# Mutating a nanobody against a Leptospira ABM domain protein

The target is an ABM domain-containing protein from Leptospira.

Target sequence: MISATFLFKQFASDPVFESLDQSIENFVTNHPEYLGRDQWSNQEKGILAVVYYFKSEKGLEALKDFSDHKTAKLNHAQWYEGYQVIISQVIKSYGNGKLEHVTNRKL

Starting nanobody, numbered sequentially along the chain: QVQLVESGGALVQPGGSLRLSCAASGFTLDDGVMRWYRQAPGKEREWVAGMIAVLNFTSYEDSVKGRFTISRDDARNTVYLQMNSLKPEDTAVYYCNVRLGRDYWGQGTQVTVSS

The two are predicted to dock like this:
């Protein structure tokens, strides 16, 4: 199981950005390798995090051109102050069972 | 310096068509996010349509989808709003906007839809 974490330091929100973000999310969530996602924010720092989970690196490779190309163009257009992409392998996931998560549903 | 000049506003009958132009200077269209807003009398300014030129991406407010089309002419550095099937509710001053780290606005062009 692979996770891809996208961190964005937002510049400003508007309807055009929200429409683009929804289009990206629809593309990713319809991919055959897609397992689930997390979203959280740090409002004080203006940071949005979106985490996608995939069965394998095939999901990541199929989406690589989309992520790298779109993210670079968006920074050139000055939509973000900054961004970070973190690719990780899920080694272990556990909890007390009161927070459902895609990484634990099939244990 | 960044400047936007809207043109093409007119009086038109319901069901008619009109094309607005936004001539841009001080930047190329690929450098920013181009948007159309409108403000009717006694109402707040509302977003109508937007374009991210570098991505060839467009989006529309629900009430204008299928009737309005945003497009560009890079040779003239101009953005268009093609408005079809116009309704009295579309009566407003139409503003062009670009976001290049901050918002830049044109002076607006009046569109009136009336019989």
């Amino acid at each position: 199981m692979i996770s891809a974490t996208f961190l964005f330091k937002q510049f400003a929100s508007d309807p055009v950005f929200e429409s683009l973000d929804q289009s990206i999310e629809n593309f990713v969530t319809n991919h055959p390798e897609y397992l689930g996602r997390d979203q959280w924010s740090n409002q004080e720092k203006g940071i949005l995090a979106v985490v996608y989970y995939f069965k394998s690196e095939k999901g990541l490779e199929a989406l690589k051109d989309f992520s790298d190309h779109k993210t670079a163009k968006l920074n050139h257009a000055q939509w973000y102050e900054g961004y970070q992409v973190i690719i990780s392998q899920v080694i272990k996931s556990y909890g007390n069972g009161k927070l459902e998560h895609v990484t634990n549903r099939k244990l | 310096q960044v400047q936007l000049v809207e043109s093409g506003g007119a009086l038109v009958q319901p069901g008619g068509s009109l094309r607005l132009s936004c001539a841009a200077s001080g930047f190329t269209l690929d450098d920013g996010v181009m948007r159309w807003y409108r403000q009717a009398p006694g109402k707040e300014r509302e977003w109508v349509a937007g374009m991210i030129a570098v991505l060839n991406f467009t989006s529309y407010e629900d009430s204008v989808k299928g009737r309005f089309t945003i497009s560009r002419d890079d040779a003239r550095n101009t953005v268009y709003l093609q408005m079809n099937s116009l309704k009295p509710e579309d009566t407003a001053v139409y503003y062009c906007n670009v976001r290049l780290g901050r918002d830049y606005w044109g002076q607006g062009t009046q569109v009136t839809v009336s019989s």

Every structure and effect described here is computed from a model of the interface, and none is measured.

## I52V

The binder's I52, in CDR2, packs against target V16, L20 and W79. Would dropping I52V from the panel mean missing a better binder?

No, it is predicted to bind about as well as the starting design, which remains the running best. Valine keeps only W79, while binder R99 gains a hydrogen bond to the backbone of target A12. A slightly smaller hydrophobic side chain seems tolerable here.

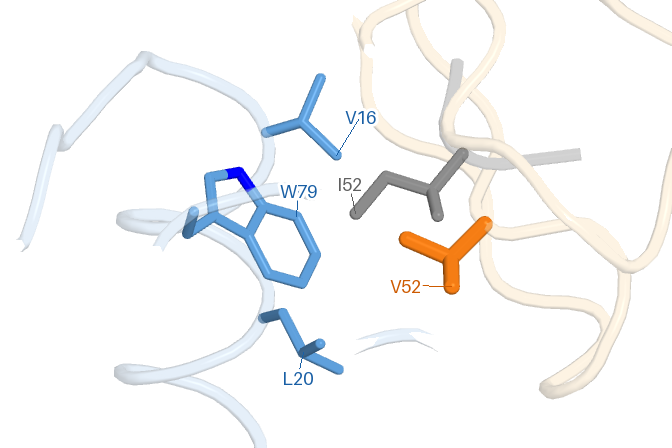
I52V near target V16, L20 and W79, with the old side chain gray, the new one orange and target residues blue. Here and below, any dashes link polar atoms that lie close in one sampled model; the discussion ignores those that don't recur across predictions.

## A53V

The binder's A53, in CDR2, has no steady contact with the target. What would you expect from A53V?

Expect roughly unchanged binding, so alanine stays. Valine makes no steady contact either, which probably explains the indifference. Elsewhere, binder S59 gains a hydrogen bond to target S19, and binder L55 loses target K73.

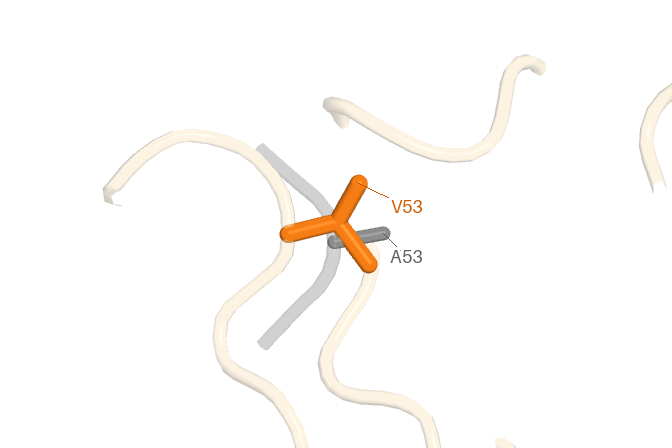
A53V, with no target residue close enough to draw.

## I52V, V54A and L55G

In the binder's CDR2, I52 touches target V16, L20 and W79, V54 packs and hydrogen-bonds with target K73, and L55 lies against target L20, K70 and K73. Is binding worse or better with I52V, V54A and L55G together?

Neither, in the prediction, and the running best stands. The pose shifts: V52 meets target T71, N75 and W79, the A54 backbone bonds to target N75, and G55 only grazes target T71. Binder D31 and V33 also reach target Q78, and binder F57 reaches target D68. The new contacts may offset those lost.

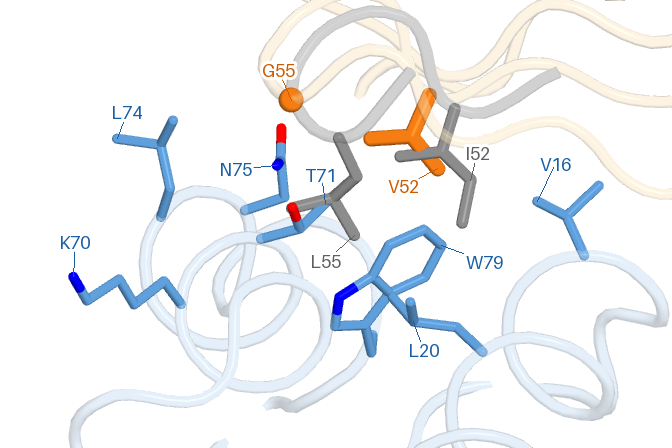
I52V and L55G near target V16, L20, K70, T71, L74, N75 and W79.

## R35F

The binder's R35, in CDR1, forms a salt bridge with target D14 and packs against target V16. Is R35F a gain-of-affinity mutation?

No, predicted affinity falls sharply, and arginine stays. The model cannot place this mutant with confidence. Phenylalanine cannot pair with a negative charge, and this particular design may depend on that pairing to hold its pose.

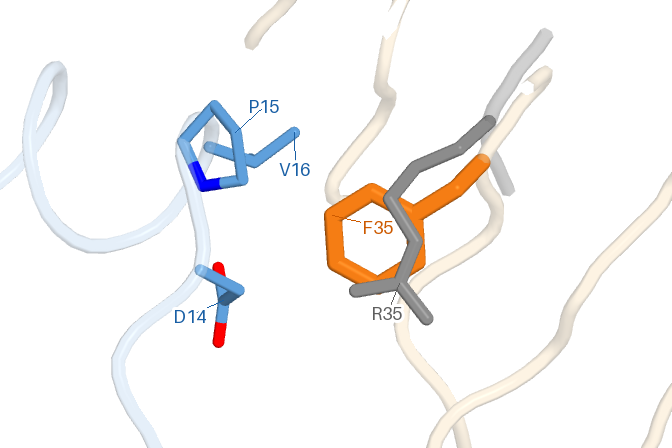
R35F near target D14, P15 and V16.

## L100R

The binder's L100, in CDR3, just brushes target Q78. Does L100R enhance binding?

No, modelled binding is essentially unaltered, so leucine remains. Arginine only skims target A77 and Q78, apparently finding no partner for its charge. Binder L55 picks up target L74 and binder F57 picks up target V16, with no net benefit.

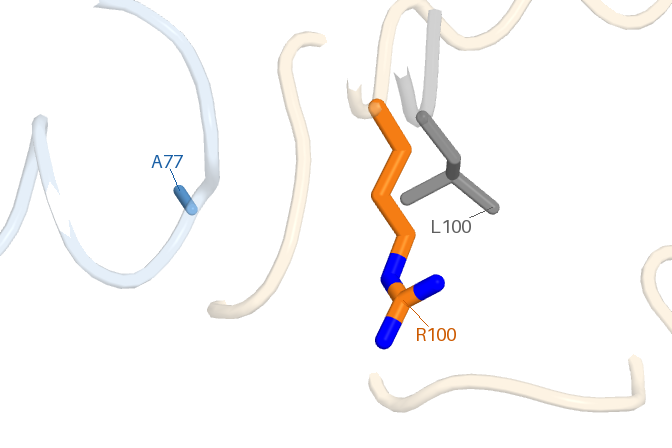
L100R near target A77.

## F57V

The binder's F57, in CDR2, rests on target S19 and L20. Is F57V an upgrade over the running best?

No, it is a large predicted downgrade and is set aside. No reliable pose emerges. Valine is hydrophobic too, but probably too short to cover the helix surface that the ring reaches.

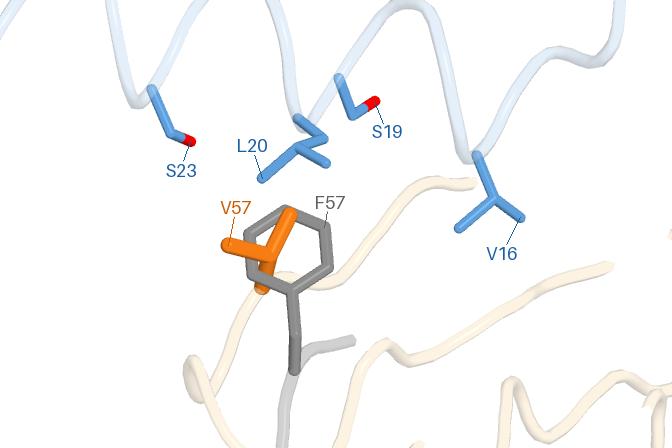
F57V near target V16, S19, L20 and S23.

## G50K

The binder's G50, in CDR2, lightly touches target V16. Would leaving out G50K mean missing a better binder?

No, drop it, because predicted binding declines steeply. The model finds no convincing placement. Glycine probably leaves room for target V16 to approach, whereas lysine puts bulk and charge beside that hydrophobic residue.

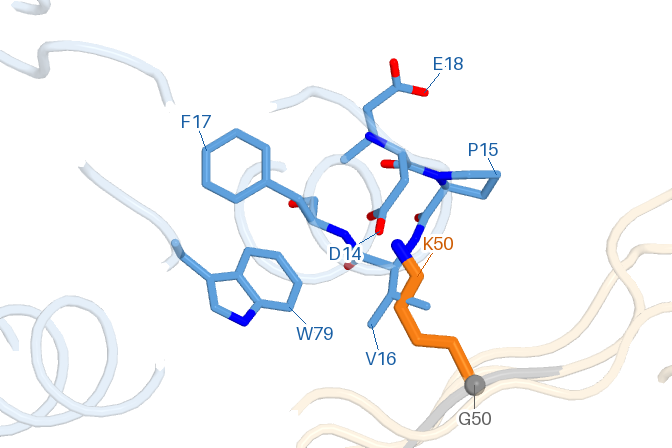
G50K laid onto the earlier design's pose, near target D14, P15, V16, F17, E18 and W79.

## I52L, F57R and R102Y

The binder's I52 packs against target V16, L20 and W79, and its F57 against target S19 and L20. Its R102, in CDR3, makes no steady contact. What would you expect from I52L, F57R and R102Y together?

Expect much weaker binding, so none is carried forward. The pose becomes uncertain. Losing the ring at 57 is a plausible cause, given F57V, but this mutant cannot separate the three mutations.

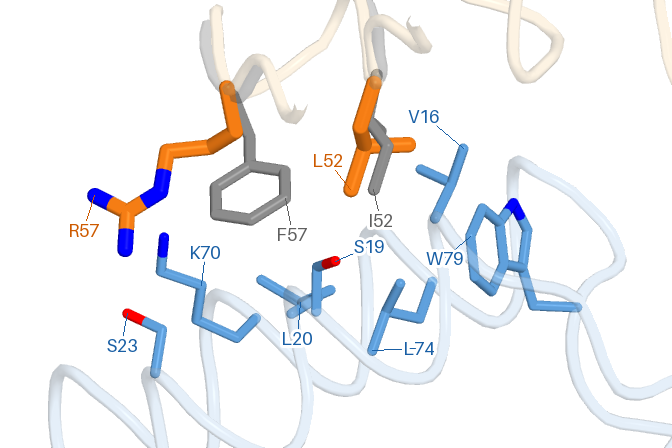
F57R and I52L laid onto the earlier design's pose, near target V16, S19, L20, S23, K70, L74 and W79.

## D31K, L55G and R99K

The binder's D31, in CDR1, grazes target H76 and A77. Its L55 packs against target L20, K70 and K73, and its R99, in CDR3, forms a salt bridge with target D14. Is binding worse or better with D31K, L55G and R99K?

Better, by prediction, and this mutant becomes the running best. Both lysines only brush target Q78, G55 skims target T71, and the salt bridge from 99 is gone.

The pose shifts. Binder I52 trades target L20 for F17 and T71, binder V33 trades target W79 for F17, and binder V54 leaves target K73. The gain may come from this reseating, though no single mutation can be credited from this comparison.

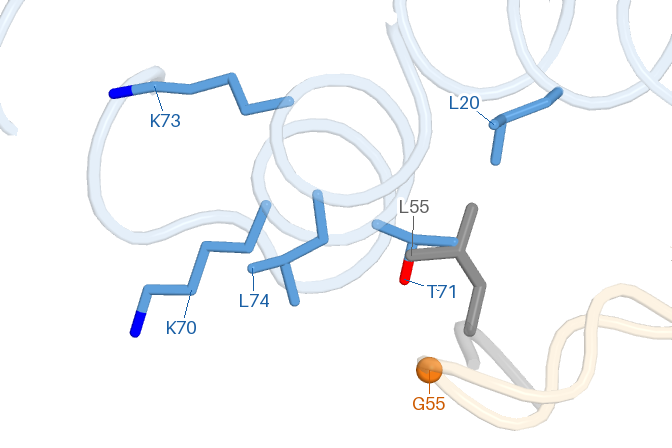
L55G near target L20, K70, T71, K73 and L74.

## G55L

The binder's G55 now makes only glancing contact with target T71. Is restoring leucine with G55L a gain-of-affinity mutation?

No, it greatly reduces predicted affinity, and glycine stays. Leucine packs against target L20, K70 and L74, but the pose moves again. Binder I52 goes back to target L20 and loses T71. Binder V54 returns to target K73, giving up its packing on L74 and its backbone hydrogen bond to N75.

This isolates glycine as important in the current sequence, probably because it lets the loop settle near target N75. Context matters, since L55G brought no net gain alongside I52V and V54A.

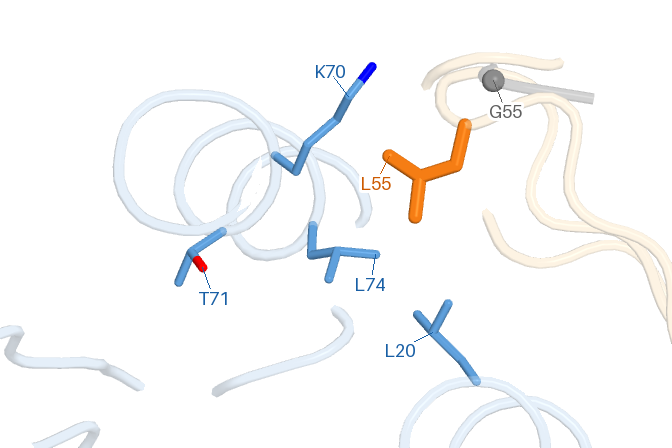
G55L near target L20, K70, T71 and L74.

## M51I

The binder's M51, in CDR2, is only just in touch with target V16. Does M51I enhance binding?

No, computed binding is essentially unaltered, and methionine is retained. Isoleucine has no steady target contact, suggesting that this side chain contributes little directly.

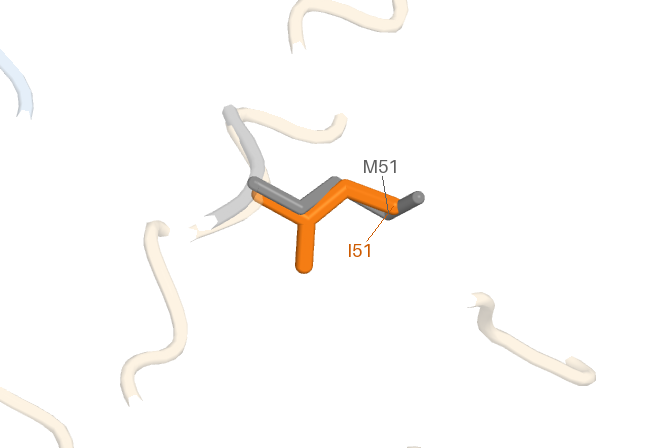
M51I, with no target residue near enough to show.

## I52F

The binder's I52 now sits against target V16, F17, T71 and N75. Is I52F an upgrade over the running best?

No, it is a predicted downgrade, so isoleucine stays. The ring keeps those partners and adds target L20 and W79, while binder V33 swaps target F17 for W79. The contacts alone do not explain the decline. A rigid ring may fit less comfortably than a compact, branched side chain.

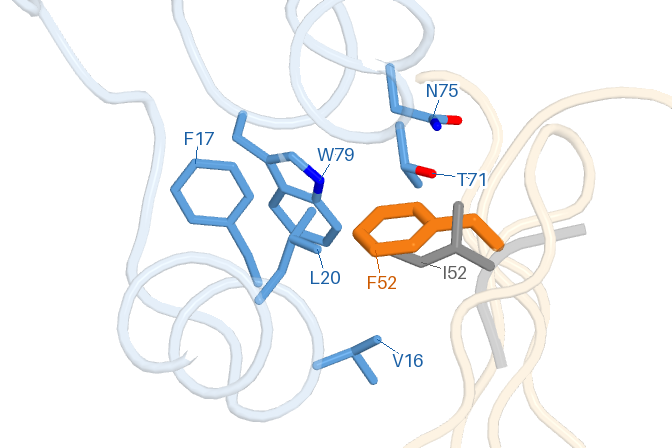
I52F near target V16, F17, L20, T71, N75 and W79.

## G55H, S59T and K99E

These binder positions all touch the target lightly: G55 at T71, S59 in CDR2 at V16 and S19, and K99 at Q78. Would skipping the mutant with G55H, S59T and K99E mean missing a better binder?

No, predicted binding is far weaker, and all three are discarded. The model gives no trustworthy pose. Histidine could crowd the loop as leucine seems to, and glutamate could repel target D14, but their effects cannot be told apart from each other or from the threonine's.

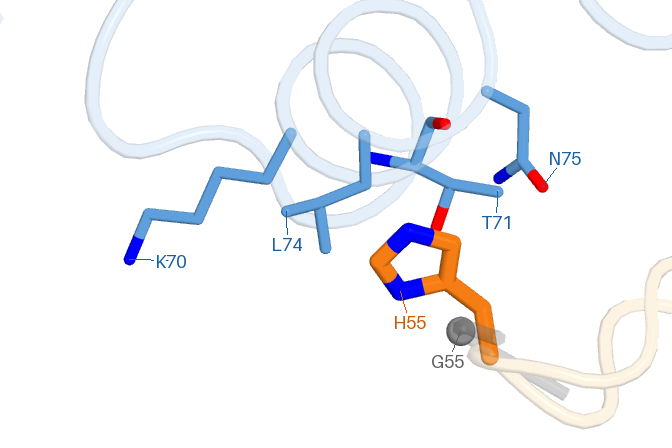
G55H laid onto the earlier design's pose, near target K70, T71, L74 and N75.

## F57Y

The binder's F57 now packs against target S19, L20 and D68. What would you expect from F57Y?

Expect roughly unchanged binding, so phenylalanine stays. Tyrosine packs against target V16, L20 and D68, and hydrogen-bonds to target S19 and to the backbone of S19 and L20. The ring is probably what counts, and the new bonds may only repay the cost of taking the hydroxyl out of water.

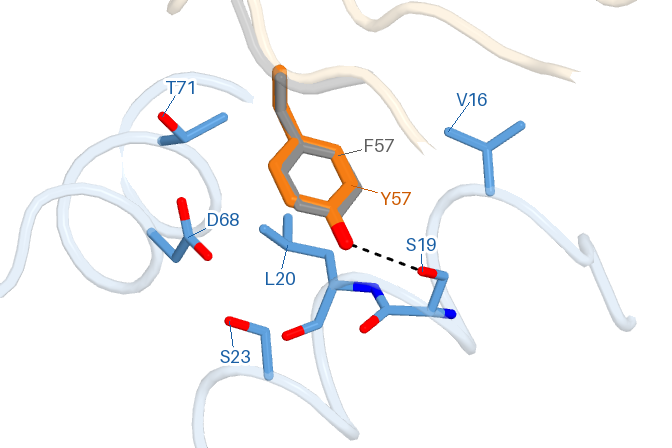
F57Y near target V16, S19, L20, S23, D68 and T71.

## S59Q

The binder's S59 lightly touches target V16 and S19. Is binding worse or better with S59Q?

Much worse, in the prediction, and serine is kept. The mutant has no dependable pose. As at position 50, light contact may mean that a small residue sits where a longer one has no room.

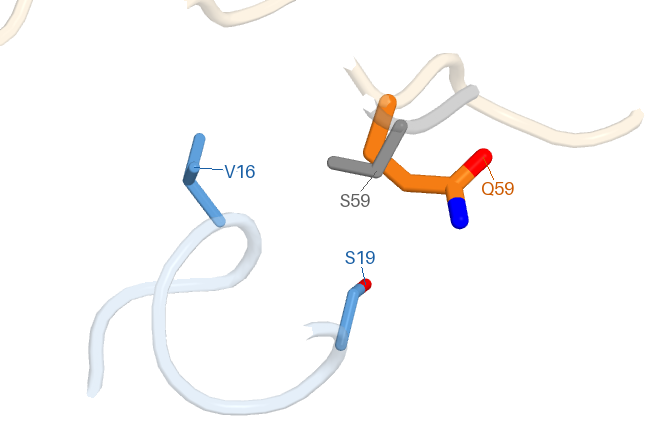
S59Q near target V16 and S19.

## V33D

The binder's V33, in CDR1, packs against target V16 and F17. Is V33D a gain-of-affinity mutation?

No, modelled affinity drops steeply, and valine stays. The complex is no longer confidently predicted. Aspartate would likely bury a charge against hydrophobic side chains that cannot compensate for it.

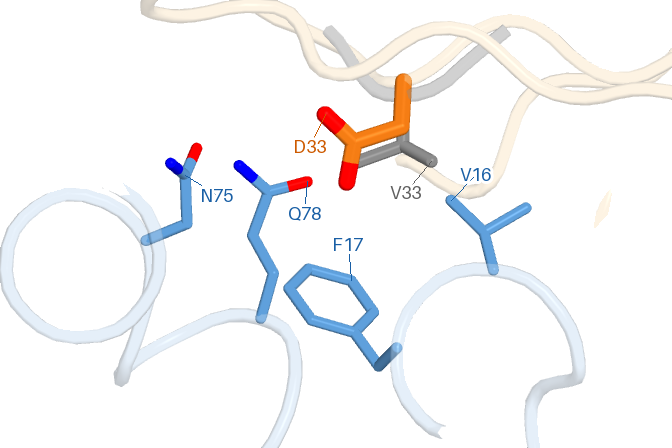
V33D laid onto the earlier design's pose, near target V16, F17, N75 and Q78.

## R35F with K31, G55 and K99

In the running best, binder R35 still forms a salt bridge with target D14 and packs against target V16. Does R35F enhance binding in this background?

Yes, predicted binding is enhanced, and this becomes the running best. The ring packs against target D14 and V16. Binder V33 gains target Q78, binder V33 and I52 both leave target F17, and binder W47 leaves target V16.

The same mutation was very damaging in the starting design. The shifted pose may suit a ring here and depend less on the salt bridge.

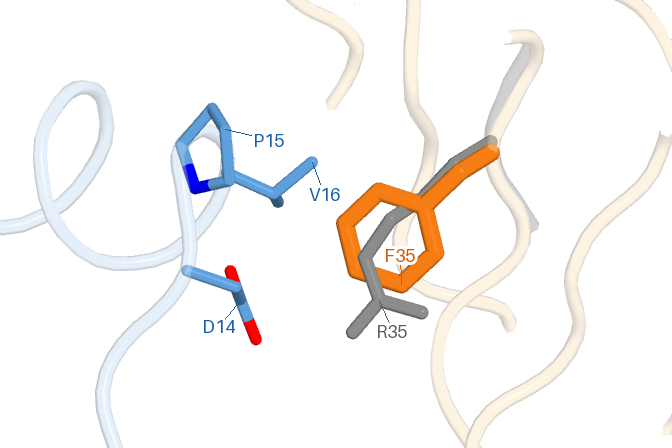
R35F near target D14, P15 and V16.

## V33I

The binder's V33 now contacts target V16 and Q78. Is V33I an upgrade over the running best?

No, it is a sideways move in the prediction, and valine remains. Isoleucine also reaches target W79, and binder K99 gains a salt bridge with target D14, without net benefit. Hydrophobic character seems to matter more here than a small change in size.

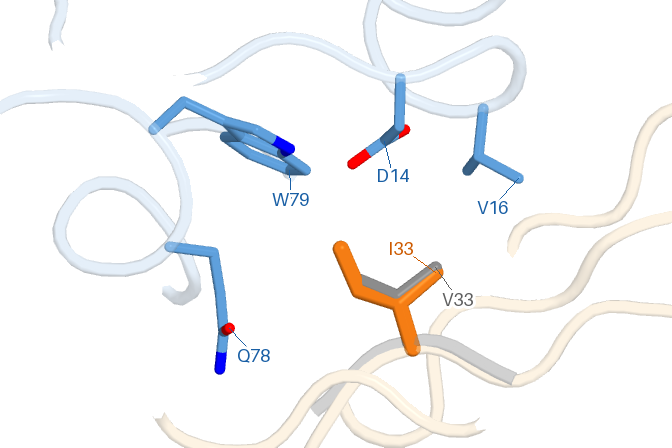
V33I near target D14, V16, Q78 and W79.

## L100K

The binder's L100 now has no steady target contact. Would dropping L100K mean missing a better binder?

Yes, keep it, because it is predicted to bind better and becomes the running best. Lysine makes no steady contact either, so the contacts do not explain the gain. L100R was neutral in the starting design, so there is no general case for positive charge here.

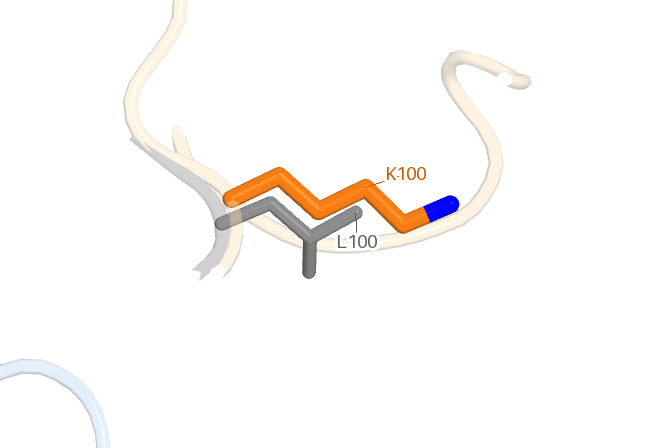
L100K, with no target residue close enough to draw.

## What this target wants from a binder

The best design overall carries D31K, R35F, L55G, R99K and L100K. It is predicted to bind far better than the start, with a confidently modelled interface.

Final sequence: QVQLVESGGALVQPGGSLRLSCAASGFTLDKGVMFWYRQAPGKEREWVAGMIAVGNFTSYEDSVKGRFTISRDDARNTVYLQMNSLKPEDTAVYYCNVKKGRDYWGQGTQVTVSS

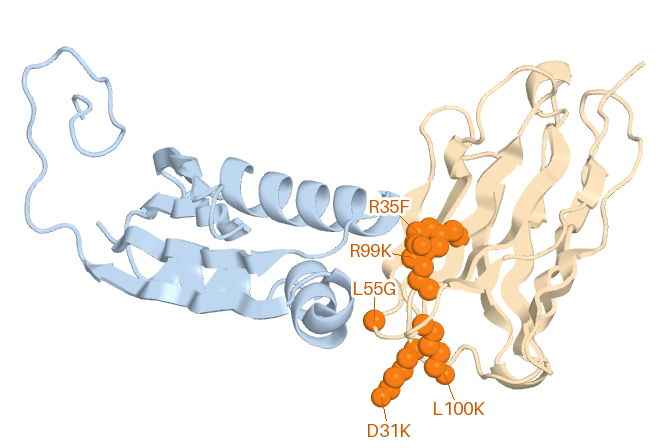
The whole final complex, with the target pale blue, the binder pale orange and side chains that differ from the start as orange spheres.

The predictions favor a largely hydrophobic surface around target V16, which binder V33, F35, I52 and F57 all touch. Binder I52 extends to target T71, N75 and W79, and binder F57 to target S19, L20 and D68. Framework W47, never mutated here, rests on target P15. Binder V54 packs against target L74, and the backbones of binder V54 and K99 hydrogen-bond to target N75 and Q78, respectively.

On the binder, the predictions favor branched aliphatic side chains at 33 and 52, an aromatic ring at 57, glycine at 50 and serine at 59. Glycine at 55 is favored alongside K31 and K99, and phenylalanine at 35 helps in that background although it hurts in the starting one. Lysine at 100 helps for reasons that remain unclear.

They argue against aspartate at 33, a ring at 52, losing the ring at 57, and long side chains at 50 or 59. In the shifted pose, they also argue against bulk at 55. Extra contacts alone do not ensure better predicted binding, and a mutation's predicted effect can reverse once the rest of the binder changes.